# Substitutions in a nanobody designed against UbiX

The target is the flavin prenyltransferase UbiX from *Escherichia coli* O157:H7.

Target sequence: MKRLIVGISGASGAIYGVRLLQVLRDVTDIETHLVMSQAARQTLSLETDFSLREVQALADVTHDARDIAASISSGSFQTLGMVILPCSIKTLSGIVHSYTDGLLTRAADVVLKERRPLVLCVRETPLHLGHLRLMTQAAEIGAVIMPPVPAFYHRPQSLDDVINQTVNRVLDQFAITLPEDLFARWQGA

Starting nanobody, numbered sequentially along the chain: EVQLVESGGRLVRTGGSLRLSCAASGFTSIPPLMGWFRQAPGKEREVVAAILPRHGTTWHADFVKGRFTISRDNAKNTVYLQMNSLKPEDTAVYYCAAAEVARVFSDPSSYDYWGQGTQVTVSS

All structures, and the effect of each substitution on binding, are computed rather than measured.

## 1. R54Q, H55L and R103S

Combining R54Q and H55L in the nanobody's CDR2 with R103S in CDR3 is computed to be unfavorable. Two positive charges are removed, but neither version can be placed reliably on UbiX, so contacts cannot explain the result. The starting sequence remains the working design.

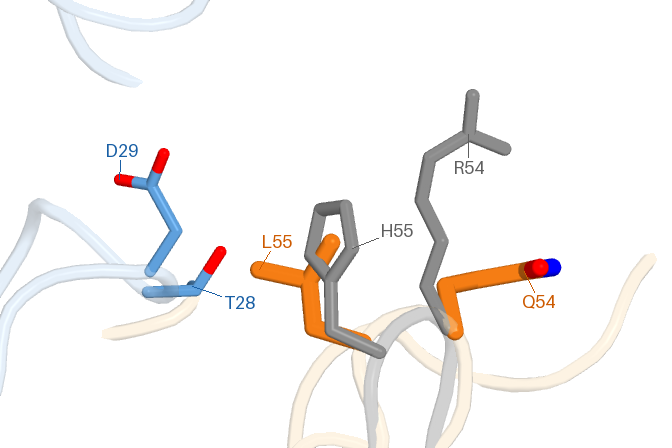
H55L and R54Q near target T28 and D29, with the old binder overlaid on the new pose (old side chains gray, new ones orange, target residues blue). Each close-up shows one of several predicted models, with close polar atoms joined by dashes; the text follows the consensus of the predictions, so the two can differ.

## 2. R54W, H55Q and T57S

The CDR2 substitutions R54W, H55Q and T57S are computed to be unfavorable and are dropped. The loop trades a charge for a large aromatic ring, but its placement stays too uncertain to suggest a cause.

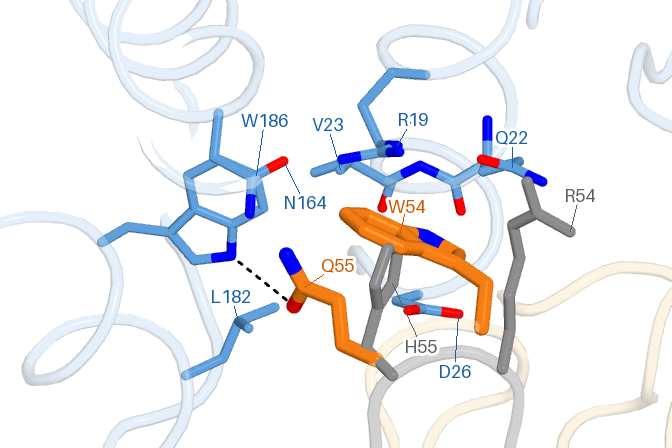
R54W and H55Q near target R19, Q22 and W186, with the old binder overlaid on the new pose.

## 3. P32R, H55F and V101I

P32R in CDR1, H55F in CDR2 and V101I in CDR3 are together computed to be favorable, and the variant becomes the working design. A well-defined complex now appears.

Binder R32 forms a salt bridge with target D60 and hydrogen bonds to the backbone of target A57, L58 and A59, although it rests against the target's like-charged R25. Binder F55 lies against target M1, D29, I30, E31 and D60, while binder I101 meets target R53, Q56 and A57 on a helix. Arginine plausibly suits the backbone carbonyls at that helix's end, and the two hydrophobic side chains may cover nonpolar parts of a largely polar surface. No single substitution can be credited.

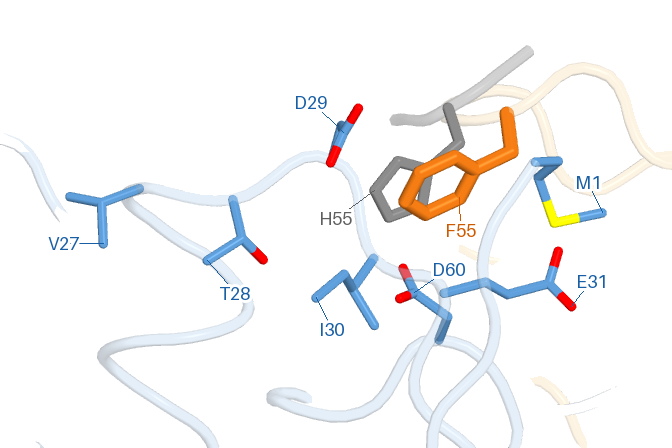
H55F among target M1, D29, I30, E31 and D60.

## 4. R54E

R54E in CDR2 is computed to be strongly unfavorable. In the working design, R54 forms a salt bridge with target D60 and hydrogen bonds to the backbone of target R25 and T28. With glutamate, no reliable complex is predicted, probably because it cannot donate those bonds and would repel the aspartate. The binder keeps R54.

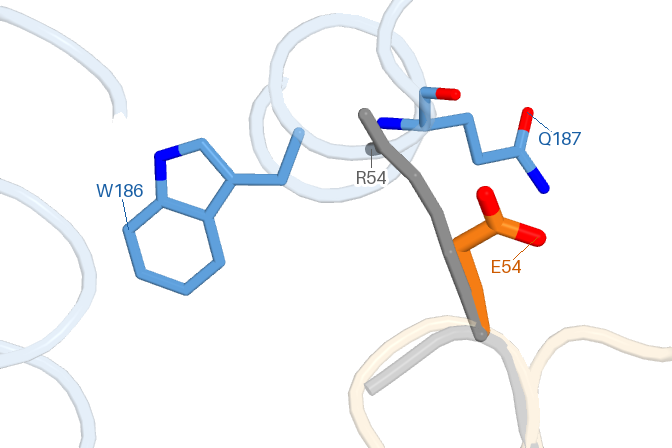
R54E near target W186 and Q187, with the old binder overlaid on the new pose.

## 5. T57M, A102H and R103N

For T57M in CDR2 with A102H and R103N in CDR3, the computed effect is highly unfavorable, and none is kept. The original residues all make hydrogen bonds: binder T57 to target E31, binder R103 to target Q56, and binder A102, backbone to backbone, with target T62. The variant has no settled placement. Methionine cannot replace the threonine hydroxyl, and histidine might crowd the backbone pairing.

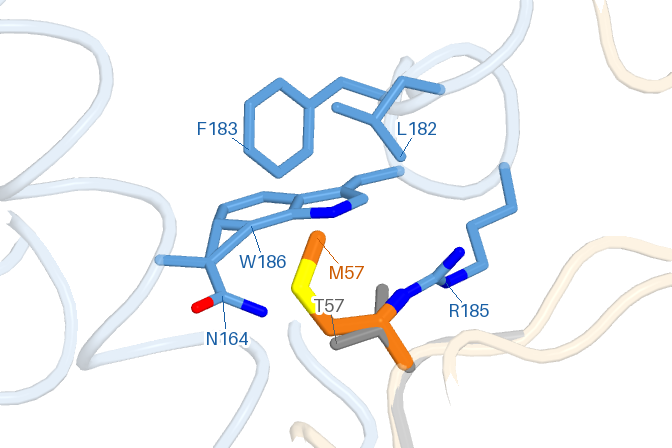
T57M near target N164, L182 and W186, with the old binder overlaid on the new pose.

## 6. F55K, T57L and I101A

F55K and T57L in CDR2, joined by I101A in CDR3, are computed to be very unfavorable and are discarded. They remove the ring lying against target M1 and I30, the hydrogen bond to target E31, and most of the side chain touching the target helix. Any of these losses could explain why the complex is no longer well defined.

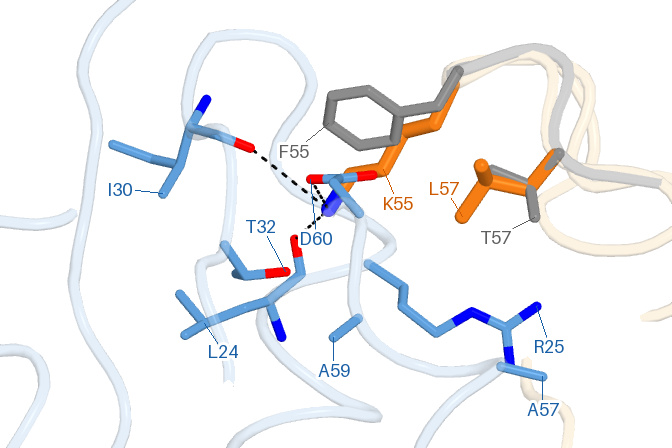
F55K and T57L near target R25, I30 and D60, with the old binder overlaid on the new pose.

## 7. R54K and F55H

The CDR2 pair R54K and F55H is computed to be roughly neutral, so the working design stands. Binder K54 retains the salt bridge to target D60 and the backbone bond to target R25, but not that to T28. Binder H55 preserves part of the phenylalanine's packing and hydrogen bonds to target D60 and the T28 backbone, which may compensate. Elsewhere, binder I101 gains contact with target T62, while binder L52 loses target V61.

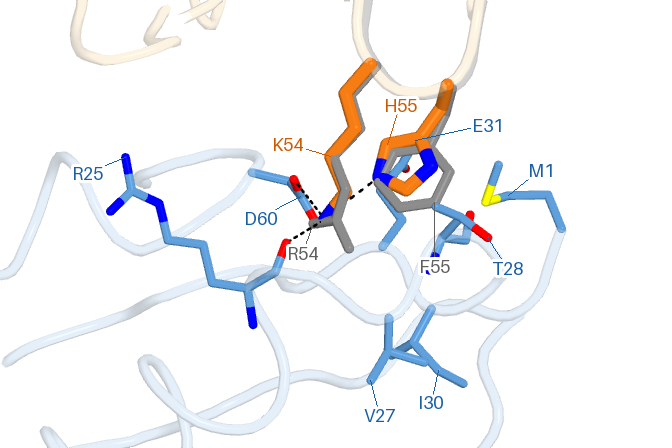
F55H and R54K beside target R25, T28, E31 and D60.

## 8. R54K and P108E

Pairing R54K in CDR2 with P108E in CDR3 is computed to be strongly unfavorable, and both are dropped. The variant cannot be positioned with confidence. Because lysine is tolerated in trial 7, suspicion falls on P108E: the proline has no consistent target contact but may shape CDR3. Alternatively, lysine may replace arginine at target D60 only with help from binder H55.

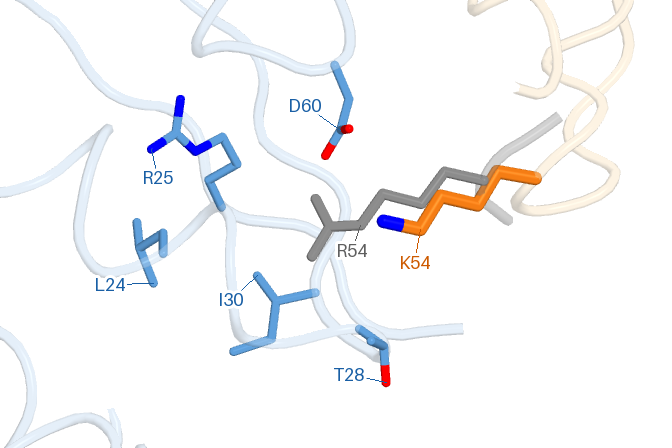
R54K beside target R25, T28, I30 and D60.

## 9. L52K

L52K in CDR2 is computed to be highly unfavorable. Binder L52 sits against target E31 and V61, both in strands, whereas the lysine variant has no dependable placement. Despite the nearby glutamate, the cost of partly burying a charge probably dominates. Leucine stays.

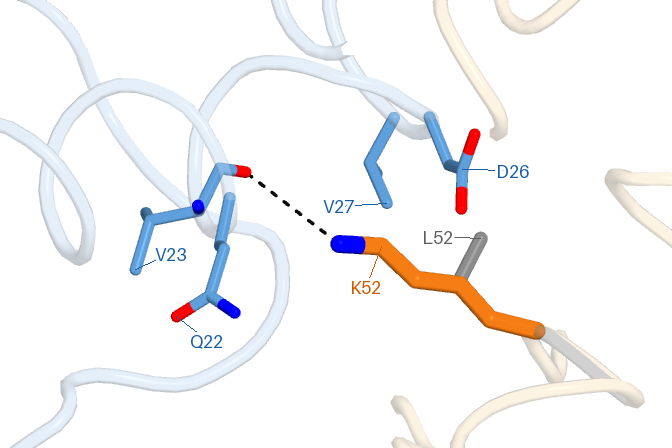
L52K near target Q22, V23, D26 and V27, with the old binder overlaid on the new pose.

## 10. A102E and R103S

In CDR3, A102E and R103S have a very unfavorable computed effect and are not retained. The backbone pairing with target T62 and the hydrogen bond to target Q56 give way to an uncertain complex. Glutamate may be too large or too acidic so close to the target backbone, though this trial does not isolate it.

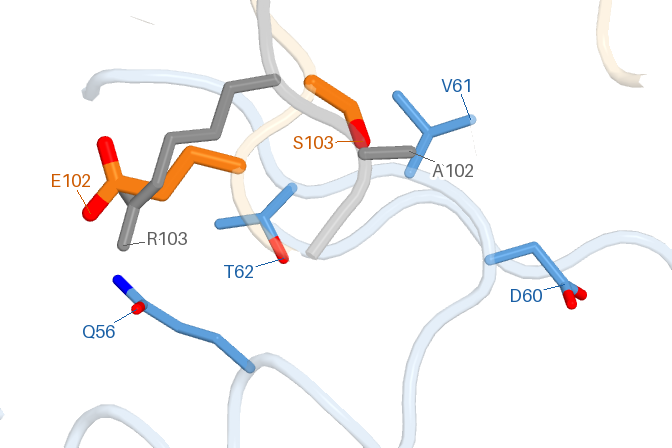
R103S and A102E beside target Q56, D60, V61 and T62.

## 11. R54Q and I101T

R54Q in CDR2 with I101T in CDR3 is computed to be strongly unfavorable, leaving the working design unchanged. Glutamine cannot form arginine's salt bridge with target D60, and threonine offers the target helix less nonpolar surface than isoleucine. Either could account for the absence of a reliable complex.

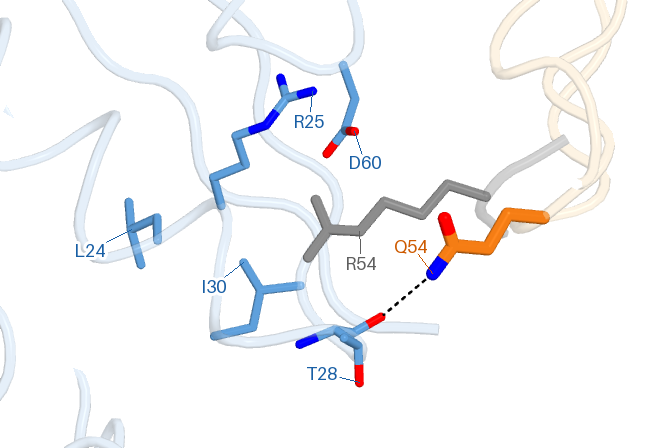
R54Q beside target R25, T28, I30 and D60.

## 12. R54E, I101T and A102K

Together, R54E in CDR2 and I101T and A102K in CDR3 are computed to be highly unfavorable and are set aside. The former contacts with target D60, the helix and T62 are no longer predicted with confidence. R54E alone suffices for a large loss in trial 4, so little can be inferred about its companions.

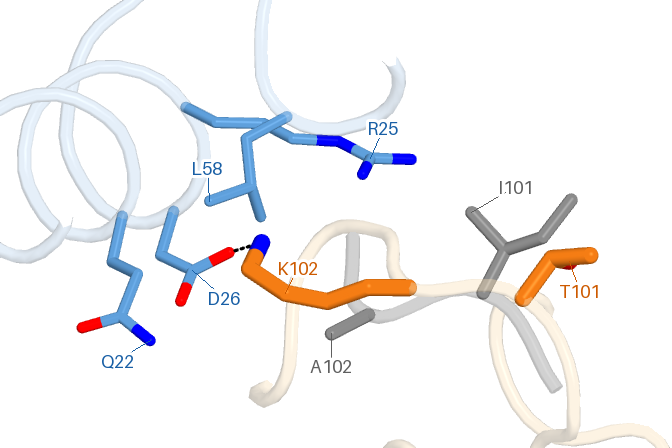
A102K and I101T near target Q22, R25, D26 and L58, with the old binder overlaid on the new pose.

## 13. R103M

R103M in CDR3 is computed to be strongly favorable and enters the working design. Binder R103 hydrogen bonds to target Q56 but lies close to the positive target R53. Methionine gives up that bond and settles against target T62 and D64, so relief of repulsion and new packing probably outweigh the loss. CDR2 also adjusts: binder R54 exchanges its backbone bond to target T28 for one to V27, and binder F55 gains contact with target T28.

Serine and asparagine also remove this charge in trials 1, 5 and 10. Either their accompanying substitutions mask a benefit, or methionine's packing matters in itself.

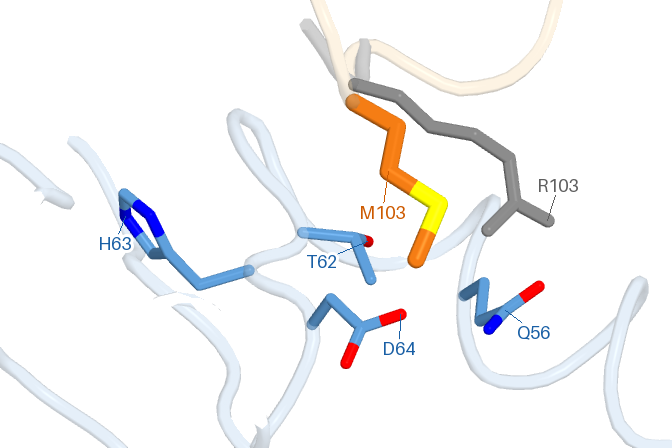
R103M beside target Q56, T62, H63 and D64.

## 14. T57N

T57N in CDR2 is computed to make little difference, and threonine is kept. Both side chains hydrogen bond to target E31, which may explain the tie. Binder L52 loses target V61, binder R54 its bond to the target R25 backbone, and binder M103 its contact with target D64, all without evident cost.

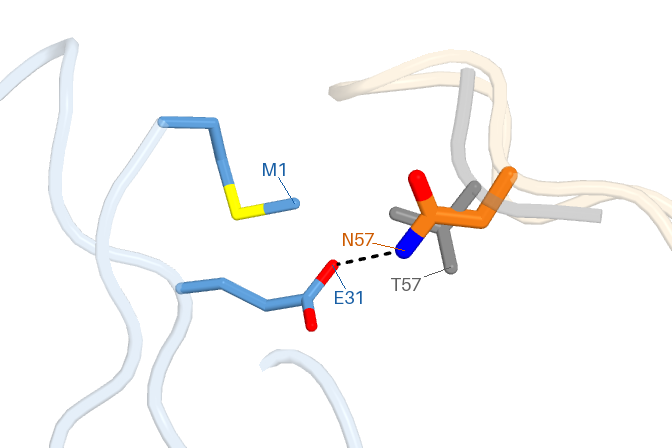
T57N beside target M1 and E31.

## 15. T57E and V104S

T57E in CDR2 and V104S in CDR3 are computed to be favorable, and both join the working design. In place of threonine's hydrogen bond to target E31, binder E57 forms a salt bridge with target R3 and touches target M1. These gains may outweigh its proximity to the like-charged target E31 and the lost contact between binder M103 and target D64. Neither valine nor serine at binder position 104 contacts the target consistently, but an indirect contribution cannot be excluded.

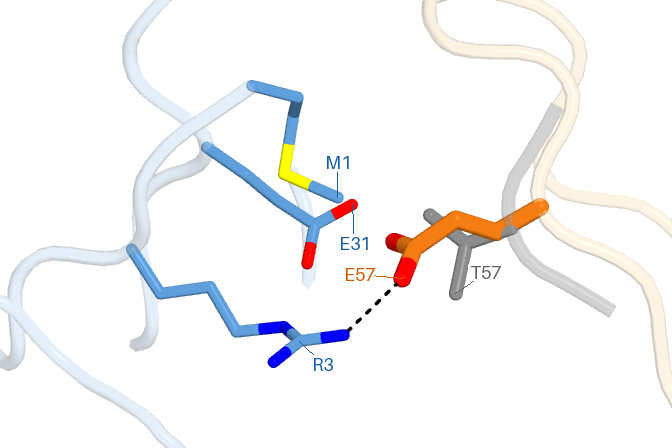
T57E beside target M1, R3 and E31.

## 16. R54V and D112Q

R54V in CDR2 with D112Q in CDR3 is computed to be very unfavorable, and neither is adopted. Binder R54 pairs with target D60 and bonds to the backbone of target R25, V27 and I30, while binder D112 pairs with target R53. The neutral replacements can form neither salt bridge, a likely reason that no clear complex emerges.

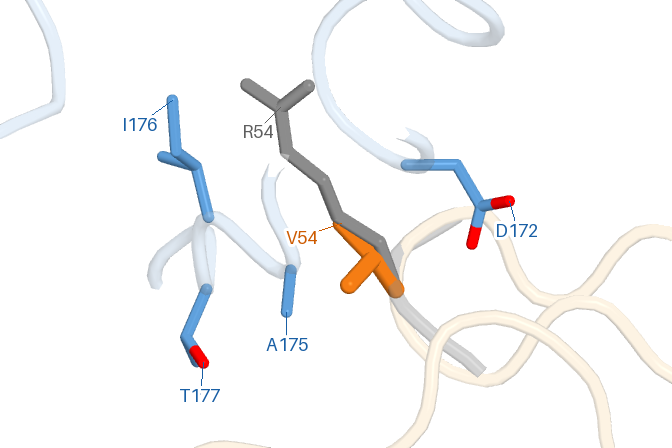
R54V near target D172, A175, I176 and T177, with the old binder overlaid on the new pose.

## The resulting design and the preferences of UbiX

The best design overall is that of trial 15, carrying P32R, H55F, T57E, V101I, R103M and V104S. It is computed to be far more favorable than the start and has a confidently predicted interface.

Final sequence: EVQLVESGGRLVRTGGSLRLSCAASGFTSIPRLMGWFRQAPGKEREVVAAILPRFGETWHADFVKGRFTISRDNAKNTVYLQMNSLKPEDTAVYYCAAAEIAMSFSDPSSYDYWGQGTQVTVSS

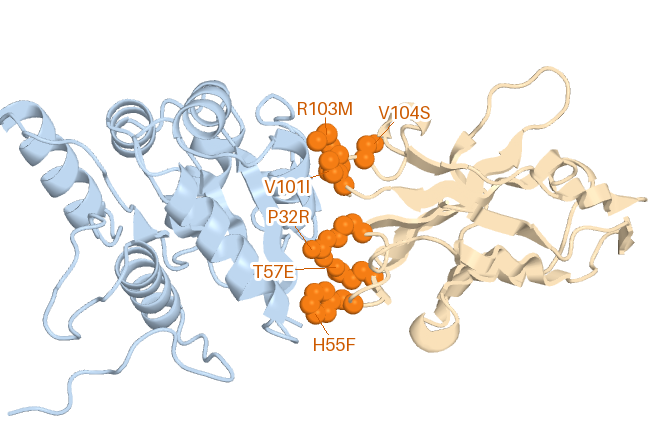
The final complex, with UbiX pale blue, the nanobody pale orange and side chains that differ from the start as orange spheres.

The predictions favor positive hydrogen-bond donors at binder positions 32 and 54, where arginines engage target D60 and nearby backbone. They also favor acidic residues at binder positions 57 and 112, facing target R3 and R53 respectively, although neither is tested alone.

For packing, the preferred binder has leucine at 52 against target V61, a ring at 55 against target M1 and T28 to E31, isoleucine at 101 on the target helix, and methionine at 103 against target T62. Lysine at 54 with histidine at 55 is a tolerated pair. Alanine at binder position 102 accommodates backbone pairing with target T62, and larger residues there fare poorly, though always alongside other substitutions.

The predictions argue most directly against glutamate at binder position 54, lysine at 52, and arginine at 103 beside target R53. Combined substitutions also caution against neutralizing binder position 54, removing the ring at 55 or shrinking the side chain at 101.